Interviewer: The target is a bacterial transcriptional regulator of the Crp/Fnr family, possibly just one domain of it.

Its sequence: MTKKIEVPHCDICGAREASIFKELDKGQQSELSAAKGCNFYRKGQIVFFEGNRPFGLYCVNKGEIKIYKISENGKEQIFRFAKQGDILGYRALIGGEAYQATAETLSDSIICFIPKEILLDLIEKDQPFSMKFMKFLCGELGTAENRMLNITQKPVKERLAEVLLVLKEKFGLEDDNKTLNINLTREDLANFVGTATETIVRLLGELKEANFIEIEGRKIKLINIPGLIRVGNVFD

The starting minibinder, 70 residues long: MTPEEALEKYLEENPEIEQYEAIRFNLEGLEEPVYLVVGEDVYVYINDNAEVKELTRDEFIKVAKEVYSQ

In silico complex, binder last:
């Protein structure tokens, strides 16, 4: 389990978005003020664009974010998701390169920013923090290796079953202990699995007919988790 | 003039700064926000009196640490 990085106190990110606070209701303004050092993002808002230069690190205080690259045919390939407590933009920042992916909110979000000058100074002068950060990066590398194996070794139906379990691990289940605690569009789910949207719709239907899942609108309920583990060939 | 208006004016007067992050802080005890701005060789602090201060990297680190600790 990745430990949360202490969130700095910051209210707004990007001067070009300065007027965004004029549209917030009183509840949103109160929540934003309490989360010092953070900025509000509307659903579907870009946090950083592929090709832009990094100036610091983002930390998610509230909300869900997709991180993706657009292929030549215009289709998104989602690399990962982020939620409360996750950090974004570390690869480009630490690697000294432009962003290699776009980060976009999936819901109204509060995301904090740490200038790289502060982060790099902390890395240089606080060895326990540096060690925690390196361990975090190694964990991310392991996750990327597992996804690479999944993509190269598994047919789409197995990948879909495993992805549903990955989403359960990442976001948990709702209070009914069955419904995934994230409501992805079928297109986003397909872009994460790495296949066409109509293929995902068909395969979800197959899993439903086999009583591994139930579907209620966009919501997916995991009815038979041991069965999904077997379908996905998910082994320790 | 407010700190937000000072930020907007600064960015209008410096259009060559195309990529940056501007961070707003509502600090306890202050009625107006303060801002940090970072970009390519850009380090700016705008205090609650809307005074714009262009900083060296080392000055920025000191100011930012104080602002973030509040």
């Amino acid at each position: 389990m990745t430990k949360k990085i202490e969130v700095p106190h910051c209210d707004i990110c990007g001067a070009r978005e300065a007027s965004i606070f004029k549209e917030l209701d009183k509840g949103q303004q109160s929540e934003l003020s309490a989360a010092k050092g953070c900025n509000f993002y509307r659903k579907g808002q870009i946090v950083f664009f592929e090709g832009n230069r990094p100036f610091g690190l983002y930390c998610v205080n509230k909300g869900e974010i997709k991180i993706y690259k657009i292929s030549e045919n215009g289709k998104e390939q989602i690399f990962r998701f982020a939620k409360q407590g996750d950090i974004l933009g570390y690869r480009a920042l630490i690697g000294g390169e432009a962003y290699q992916a776009t980060a976009e909110t999936l819901s109204d979000s509060i995301i904090c920013f740490i200038p790289k000058e502060i982060l790099l100074d902390l890395i240089e002068k606080d060895q326990p923090f540096s060690m925690k950060f390196m361990k975090f990066l190694c964990g991310e590398l392991g996750t990327a290796e597992n996804r690479m194996l999944n993509i190269t070794q598994k047919p789409v139906k197995e990948r879909l079953a495993e992805v549903l379990l990955v989403l359960k691990e990442k976001f948990g289940l709702e209070d009914d202990n069955k419904t995934l605690n994230i409501n992805l569009t079928r297109e986003d789910l397909a872009n994460f699995v790495g296949t066409a949207t109509e293929t995902i719709v068909r395969l979800l239907g197959e899993l439903k007919e086999a009583n591994f899942i139930e579907i209620e609108g966009r919501k997916i309920k995991l009815i038979n988790i041991p069965g999904l583990i077997r379908v996905g060939n998910v082994f320790d | 003039m407010t700190p937000e208006e000072a930020l907007e004016k600064y960015l209008e007067e410096n259009p060559e700064i195309e990529q940056y992050e501007a961070i707003r802080f509502n600090l306890e005890g202050l009625e107006e926000p303060v801002y940090l701005v970072v970009g390519e060789d850009v380090y700016v602090y705008i205090n609650d009196n809307a005074e714009v201060k262009e900083l060296t990297r080392d000055e920025f680190i000191k100011v930012a640490k104080e602002v973030y600790s509040q």

Where does the binder sit?

Designer: Its sheet covers a hydrophobic patch around target Phe55, Tyr58 and Phe113, while its second helix runs past target Pro115, Glu117, Ile118 and Asp121. Every structure and outcome here is computed, with nothing measured at the bench. Each mutant is compared with the baseline, the best design so far.

Interviewer: Does E8Q+Y43N leave binding intact?

Designer: No, it is predicted to impair binding, and no reliable pose emerges. Binder Glu8 has no steady contact, but Tyr43, on the third strand, packs against target Glu117 and hydrogen-bonds to it. Asparagine is probably too short to do the same.

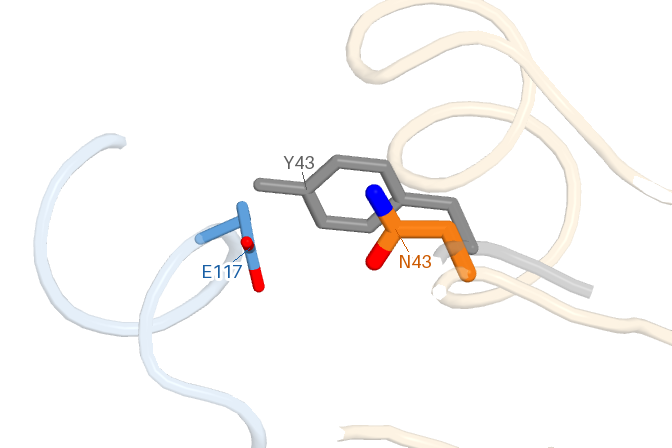
Y43N beside target Glu117, with the old side chain gray, the new one orange and target residues blue. These views use one predicted model apiece and draw its polar contacts as dashes; the text goes by what most predictions agree on, which may be fewer bonds.

Interviewer: In which direction does A22N+N26R push binding?

Designer: Downward, in the prediction. Binder position 22, on the first strand, makes only glancing contact either way. In the following loop, Asn26 hydrogen-bonds to target Asp11, whereas arginine rests on target Ser33 in a shifted pose. Losing that bond may contribute.

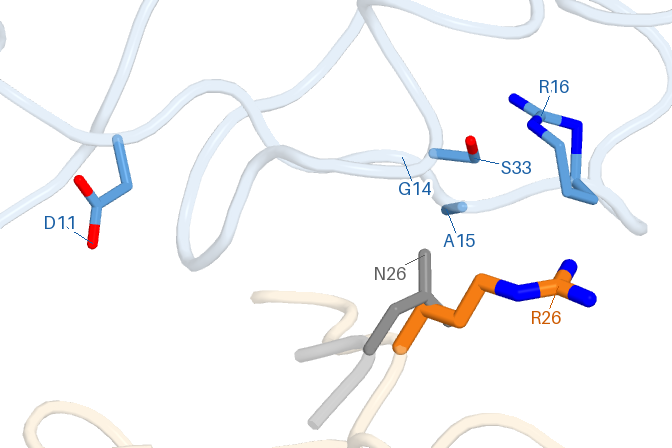
N26R with target Asp11, Ala15 and Ser33.

Interviewer: Would you expect E40Y+K65L to destabilise the complex?

Designer: Yes, it is likely destabilised, and its placement becomes uncertain. Binder Glu40, in a loop, forms a salt bridge with target Arg53, and Lys65, on the second helix, forms one with target Asp121. Neutral replacements can make neither, though I cannot say which matters more.

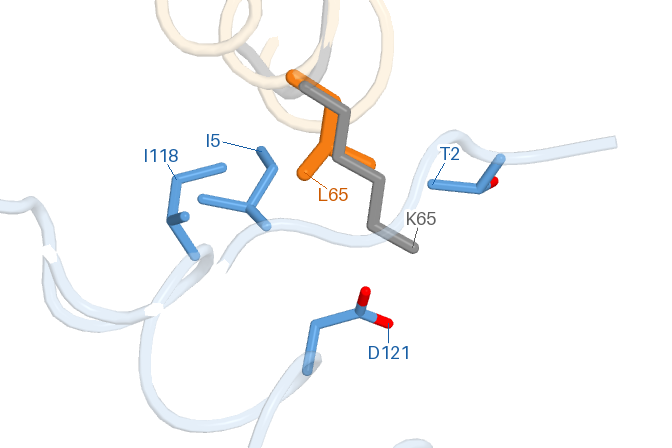
K65L with target Ile118 and Asp121.

Interviewer: Would E21Q+V67L hurt the binder's grip?

Designer: No, it is predicted to improve it, and this mutant becomes the baseline. On the first strand, binder Gln21 keeps glutamate's contacts with target Tyr58 and Phe113, gives up Phe55, and adds Ile12 and a hydrogen bond to the Asp11 backbone. A neutral amide may suit these hydrophobic surroundings better than a charge.

Binder Leu67, on the second helix, brushes target Lys36, where valine has no steady contact. The pose also shifts, letting the backbone of binder Arg24 bond to target Gly37 and Asn39. The two substitutions cannot be credited separately.

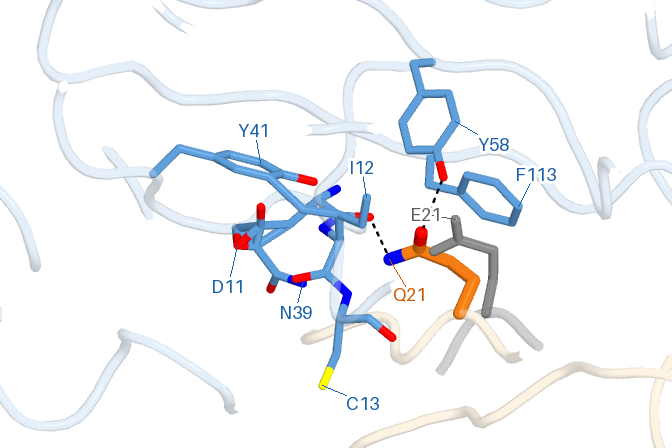
E21Q with target Asp11, Ile12, Tyr58 and Phe113.

Interviewer: In what direction, if any, would A22L+V38I move binding?

Designer: Downward, as modelled. Binder Ala22 makes a backbone hydrogen bond to target Asn39, which leucine only grazes, and the bond from binder Arg24 to target Gly37 goes too. On the second strand, binder Ile38 keeps target Phe55 but trades Phe113 for Pro115. Extra bulk may disturb the close backbone fit.

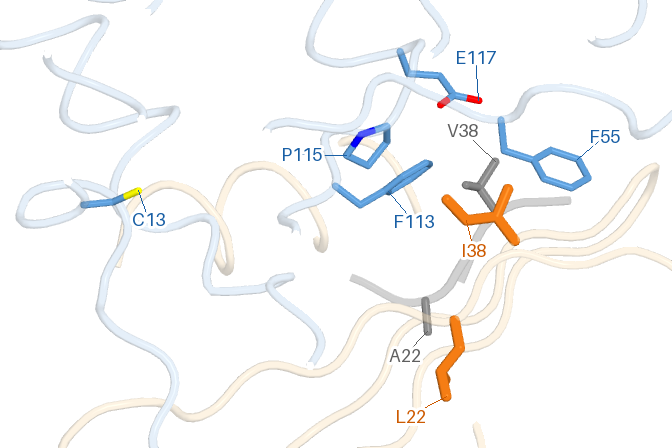
V38I+A22L with target Phe55, Phe113 and Pro115.

Interviewer: If the baseline acquires Y35I+G39M, which way does binding go?

Designer: Downward, most likely. Both sit on the binder's second strand: position 35 has no steady contact, and position 39 only skims target Phe55, before and after. The pose shifts and binder Val38 loses target Phe113, but the substituted residues' own contacts don't explain the decline.

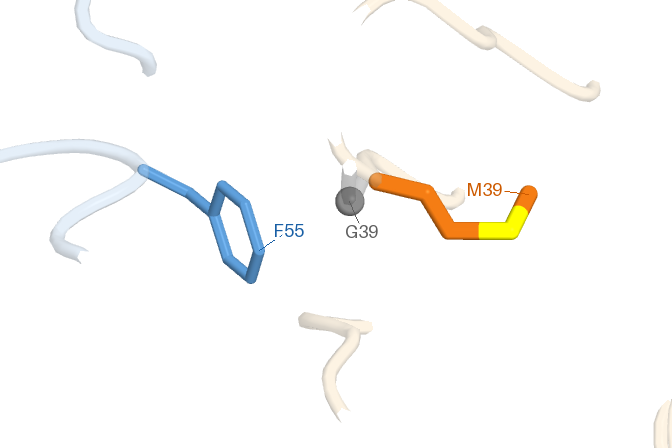
G39M beside target Phe55.

Interviewer: Does A22T+I23Q leave binding intact?

Designer: No, predicted binding falls sharply. On the first strand, binder Ile23 packs against target Gly37, Phe113 and Pro115, and glutamine loses the proline. The pose moves, and binder residues 22 and 24 lose their backbone bonds to the target. A polar side chain probably fits this greasy spot poorly, though threonine may share the blame.

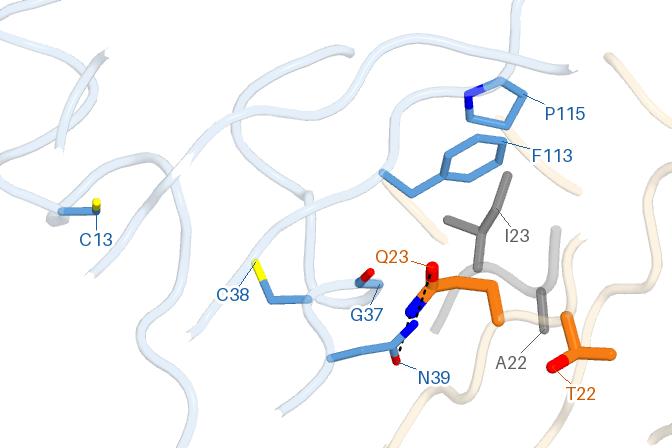
I23Q+A22T with target Gly37, Asn39, Phe113 and Pro115.

Interviewer: In which direction does E4M+K65A push binding?

Designer: Downward, by the prediction. On the first helix, binder Glu4 touches target Phe21 and bonds to the Lys22 backbone, while methionine finds no steady partner. Binder Ala65 touches target Ile5 but gives up lysine's Asp121 salt bridge and Ile118 packing. Lysine seems to earn its place through both its charged tip and its hydrocarbon stem.

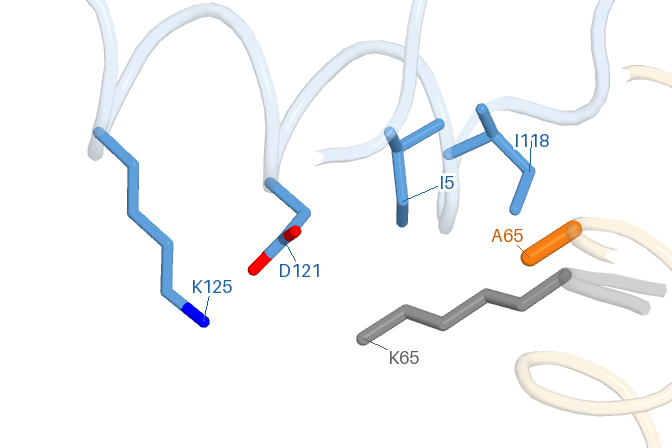
K65A with target Ile5, Ile118 and Asp121.

Interviewer: Would you expect N26D+D58K to destabilise the complex?

Designer: No, it is likely much more stable, and this mutant becomes the baseline. Binder Asn26 rests on target Ser33, whereas aspartate lightly touches Ile5 and Lys36. Binder position 58, on the second helix, has no steady contact either way. The pose shifts, and binder Arg24 loses its bond to target Gly37. A negative charge near the target's lysine could help, but these contacts don't account for so large a gain.

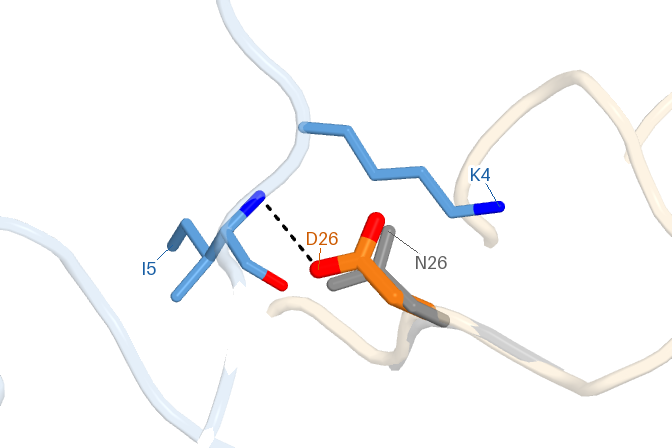
N26D with target Lys4 and Ile5, the old binder laid onto the new pose.

Interviewer: Would E4T+S69R hurt the binder's grip?

Designer: Yes, it is expected to weaken it greatly. Binder Glu4 now only grazes target Thr2, so threonine has little contact to lose. Binder Ser69, ending the second helix, nestles against target Glu31 with a backbone hydrogen bond. Arginine merely brushes target Lys36, and binder Tyr68 loses target Ile114. This corner may need a small residue.

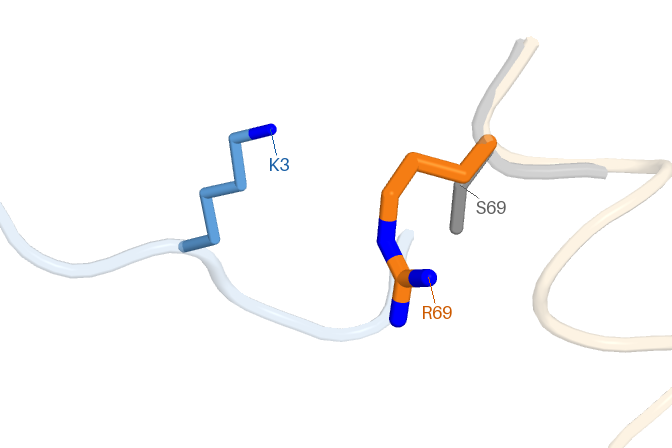
S69R with target Lys3, the old binder laid onto the new pose.

Interviewer: In what direction, if any, would F60L+I61N move binding?

Designer: Steeply downward in the prediction, with no dependable pose. On the second helix, binder Phe60 packs on target Pro115 and Ile61 on target Glu117. Shrinking one and making the other polar probably removes nonpolar surface that seats the helix.

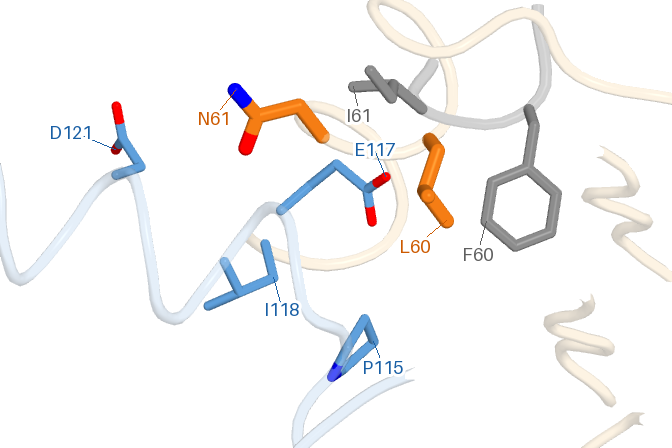
F60L+I61N with target Pro115, Glu117 and Ile118.

Interviewer: Suppose the baseline acquires Y68T+S69Y. Where does binding go?

Designer: Far downward, most likely. Binder Tyr68 covers target Leu32, Ile114 and Pro115 and hydrogen-bonds to the Phe113 backbone. Threonine keeps only Leu32. The new tyrosine at binder position 69 also touches Leu32, but loses serine's hold on target Glu31. Moving the ring along by one residue apparently cannot replace that anchor.

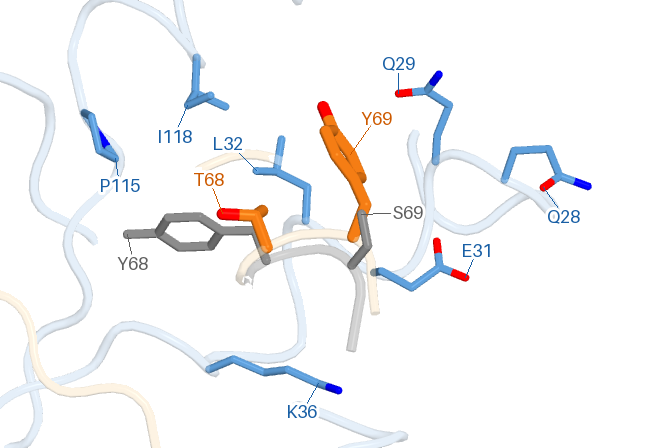
Y68T+S69Y with target Glu31, Leu32 and Pro115.

Interviewer: Does A22Y+R57N leave binding intact?

Designer: No, it is predicted to impair it severely. Binder position 57, on the second helix, just grazes target Glu117 in both forms. Binder Tyr22 packs on target Glu17 and Ala18 in place of alanine's bond to Asn39. In the shifted pose, binder Gln21 stops packing on target Tyr58, and binder Arg24 loses its backbone bond to target Cys38. The ring plausibly pries the strand away.

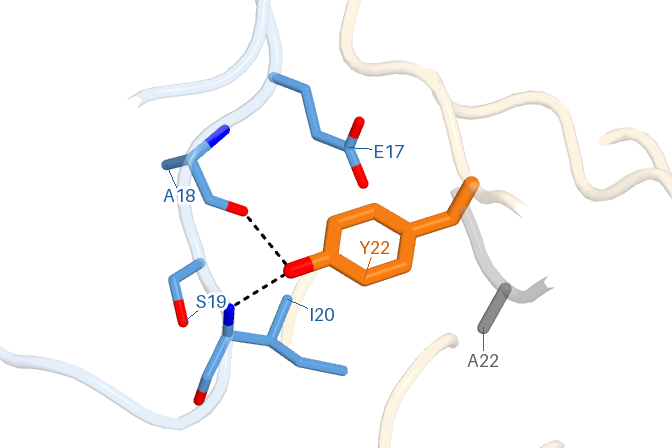
A22Y with target Glu17 and Ala18.

Interviewer: In which direction does I23N+I61L push binding?

Designer: Strongly downward, as computed, and the binder has no convincing placement. Leucine keeps binder position 61 hydrophobic but alters the shape offered to target Glu117. Asparagine makes position 23 polar where isoleucine meets target Gly37, Phe113 and Pro115. That echoes the glutamine mutant, although neither isolates the position.

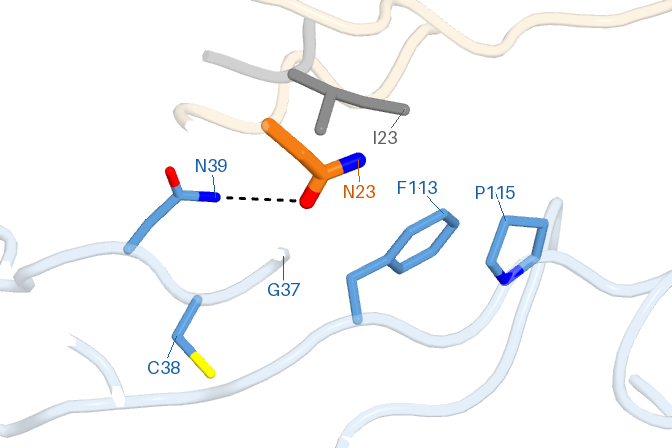
I23N with target Gly37, Phe113 and Pro115.

Interviewer: Would you expect E4Q+F25V to destabilise the complex?

Designer: Yes, it is likely much less stable. Binder Gln4 loses only a slight touch on target Thr2. On the first strand, binder Phe25 covers target Lys36 and Gly37, while valine reaches only Lys36. The second helix also loses packing on target Glu31, Ile114 and Ile118, though binder Tyr68 picks up Ile118. A broad ring probably suits the flat surface that glycine leaves.

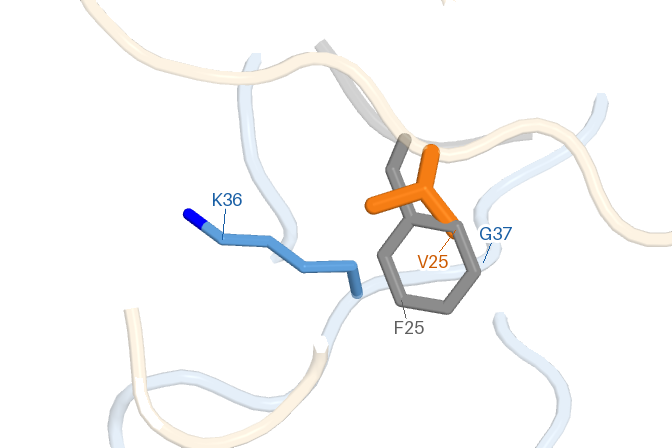
F25V with target Lys36 and Gly37.

Interviewer: Which design comes out best overall?

Designer: The one carrying E21Q+V67L+N26D+D58K. It is predicted to bind far better than the start, with a confidently modelled interface.

Its sequence: MTPEEALEKYLEENPEIEQYQAIRFDLEGLEEPVYLVVGEDVYVYINDNAEVKELTRKEFIKVAKELYSQ

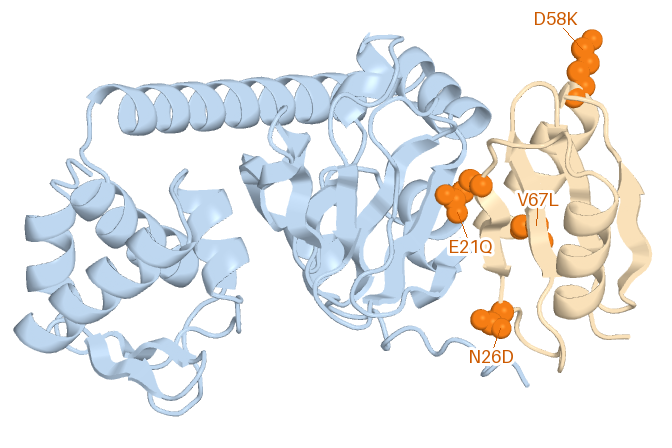
The final complex, with the target pale blue, the binder pale orange and side chains that differ from the start as orange spheres.

Interviewer: So what does this target want from a binder?

Designer: The predictions favor a first strand lying close enough to make backbone bonds with target Cys38 and Asn39. On the binder, that strand carries a neutral Gln21 for target Tyr58, a small Ala22, a hydrophobic Ile23 against target Phe113 and Pro115, and an aromatic Phe25 over target Gly37.

They also favor nonpolar packing from binder Val38, Phe60 and Ile61, and Tyr68 as an anchor beside a small Ser69. Binder Glu40, Tyr43 and Lys65 supply polar partners for target Arg53, Glu117 and Asp121. Binder Asp26, Lys58 and Leu67 belong to the favored design, but their individual roles are unclear.

Since all the substitutions come in pairs, these preferences are inferences. The predictions argue against bulk at binder positions 22 and 69, polar residues at 23, smaller side chains in place of the interface rings, and giving up the salt bridges.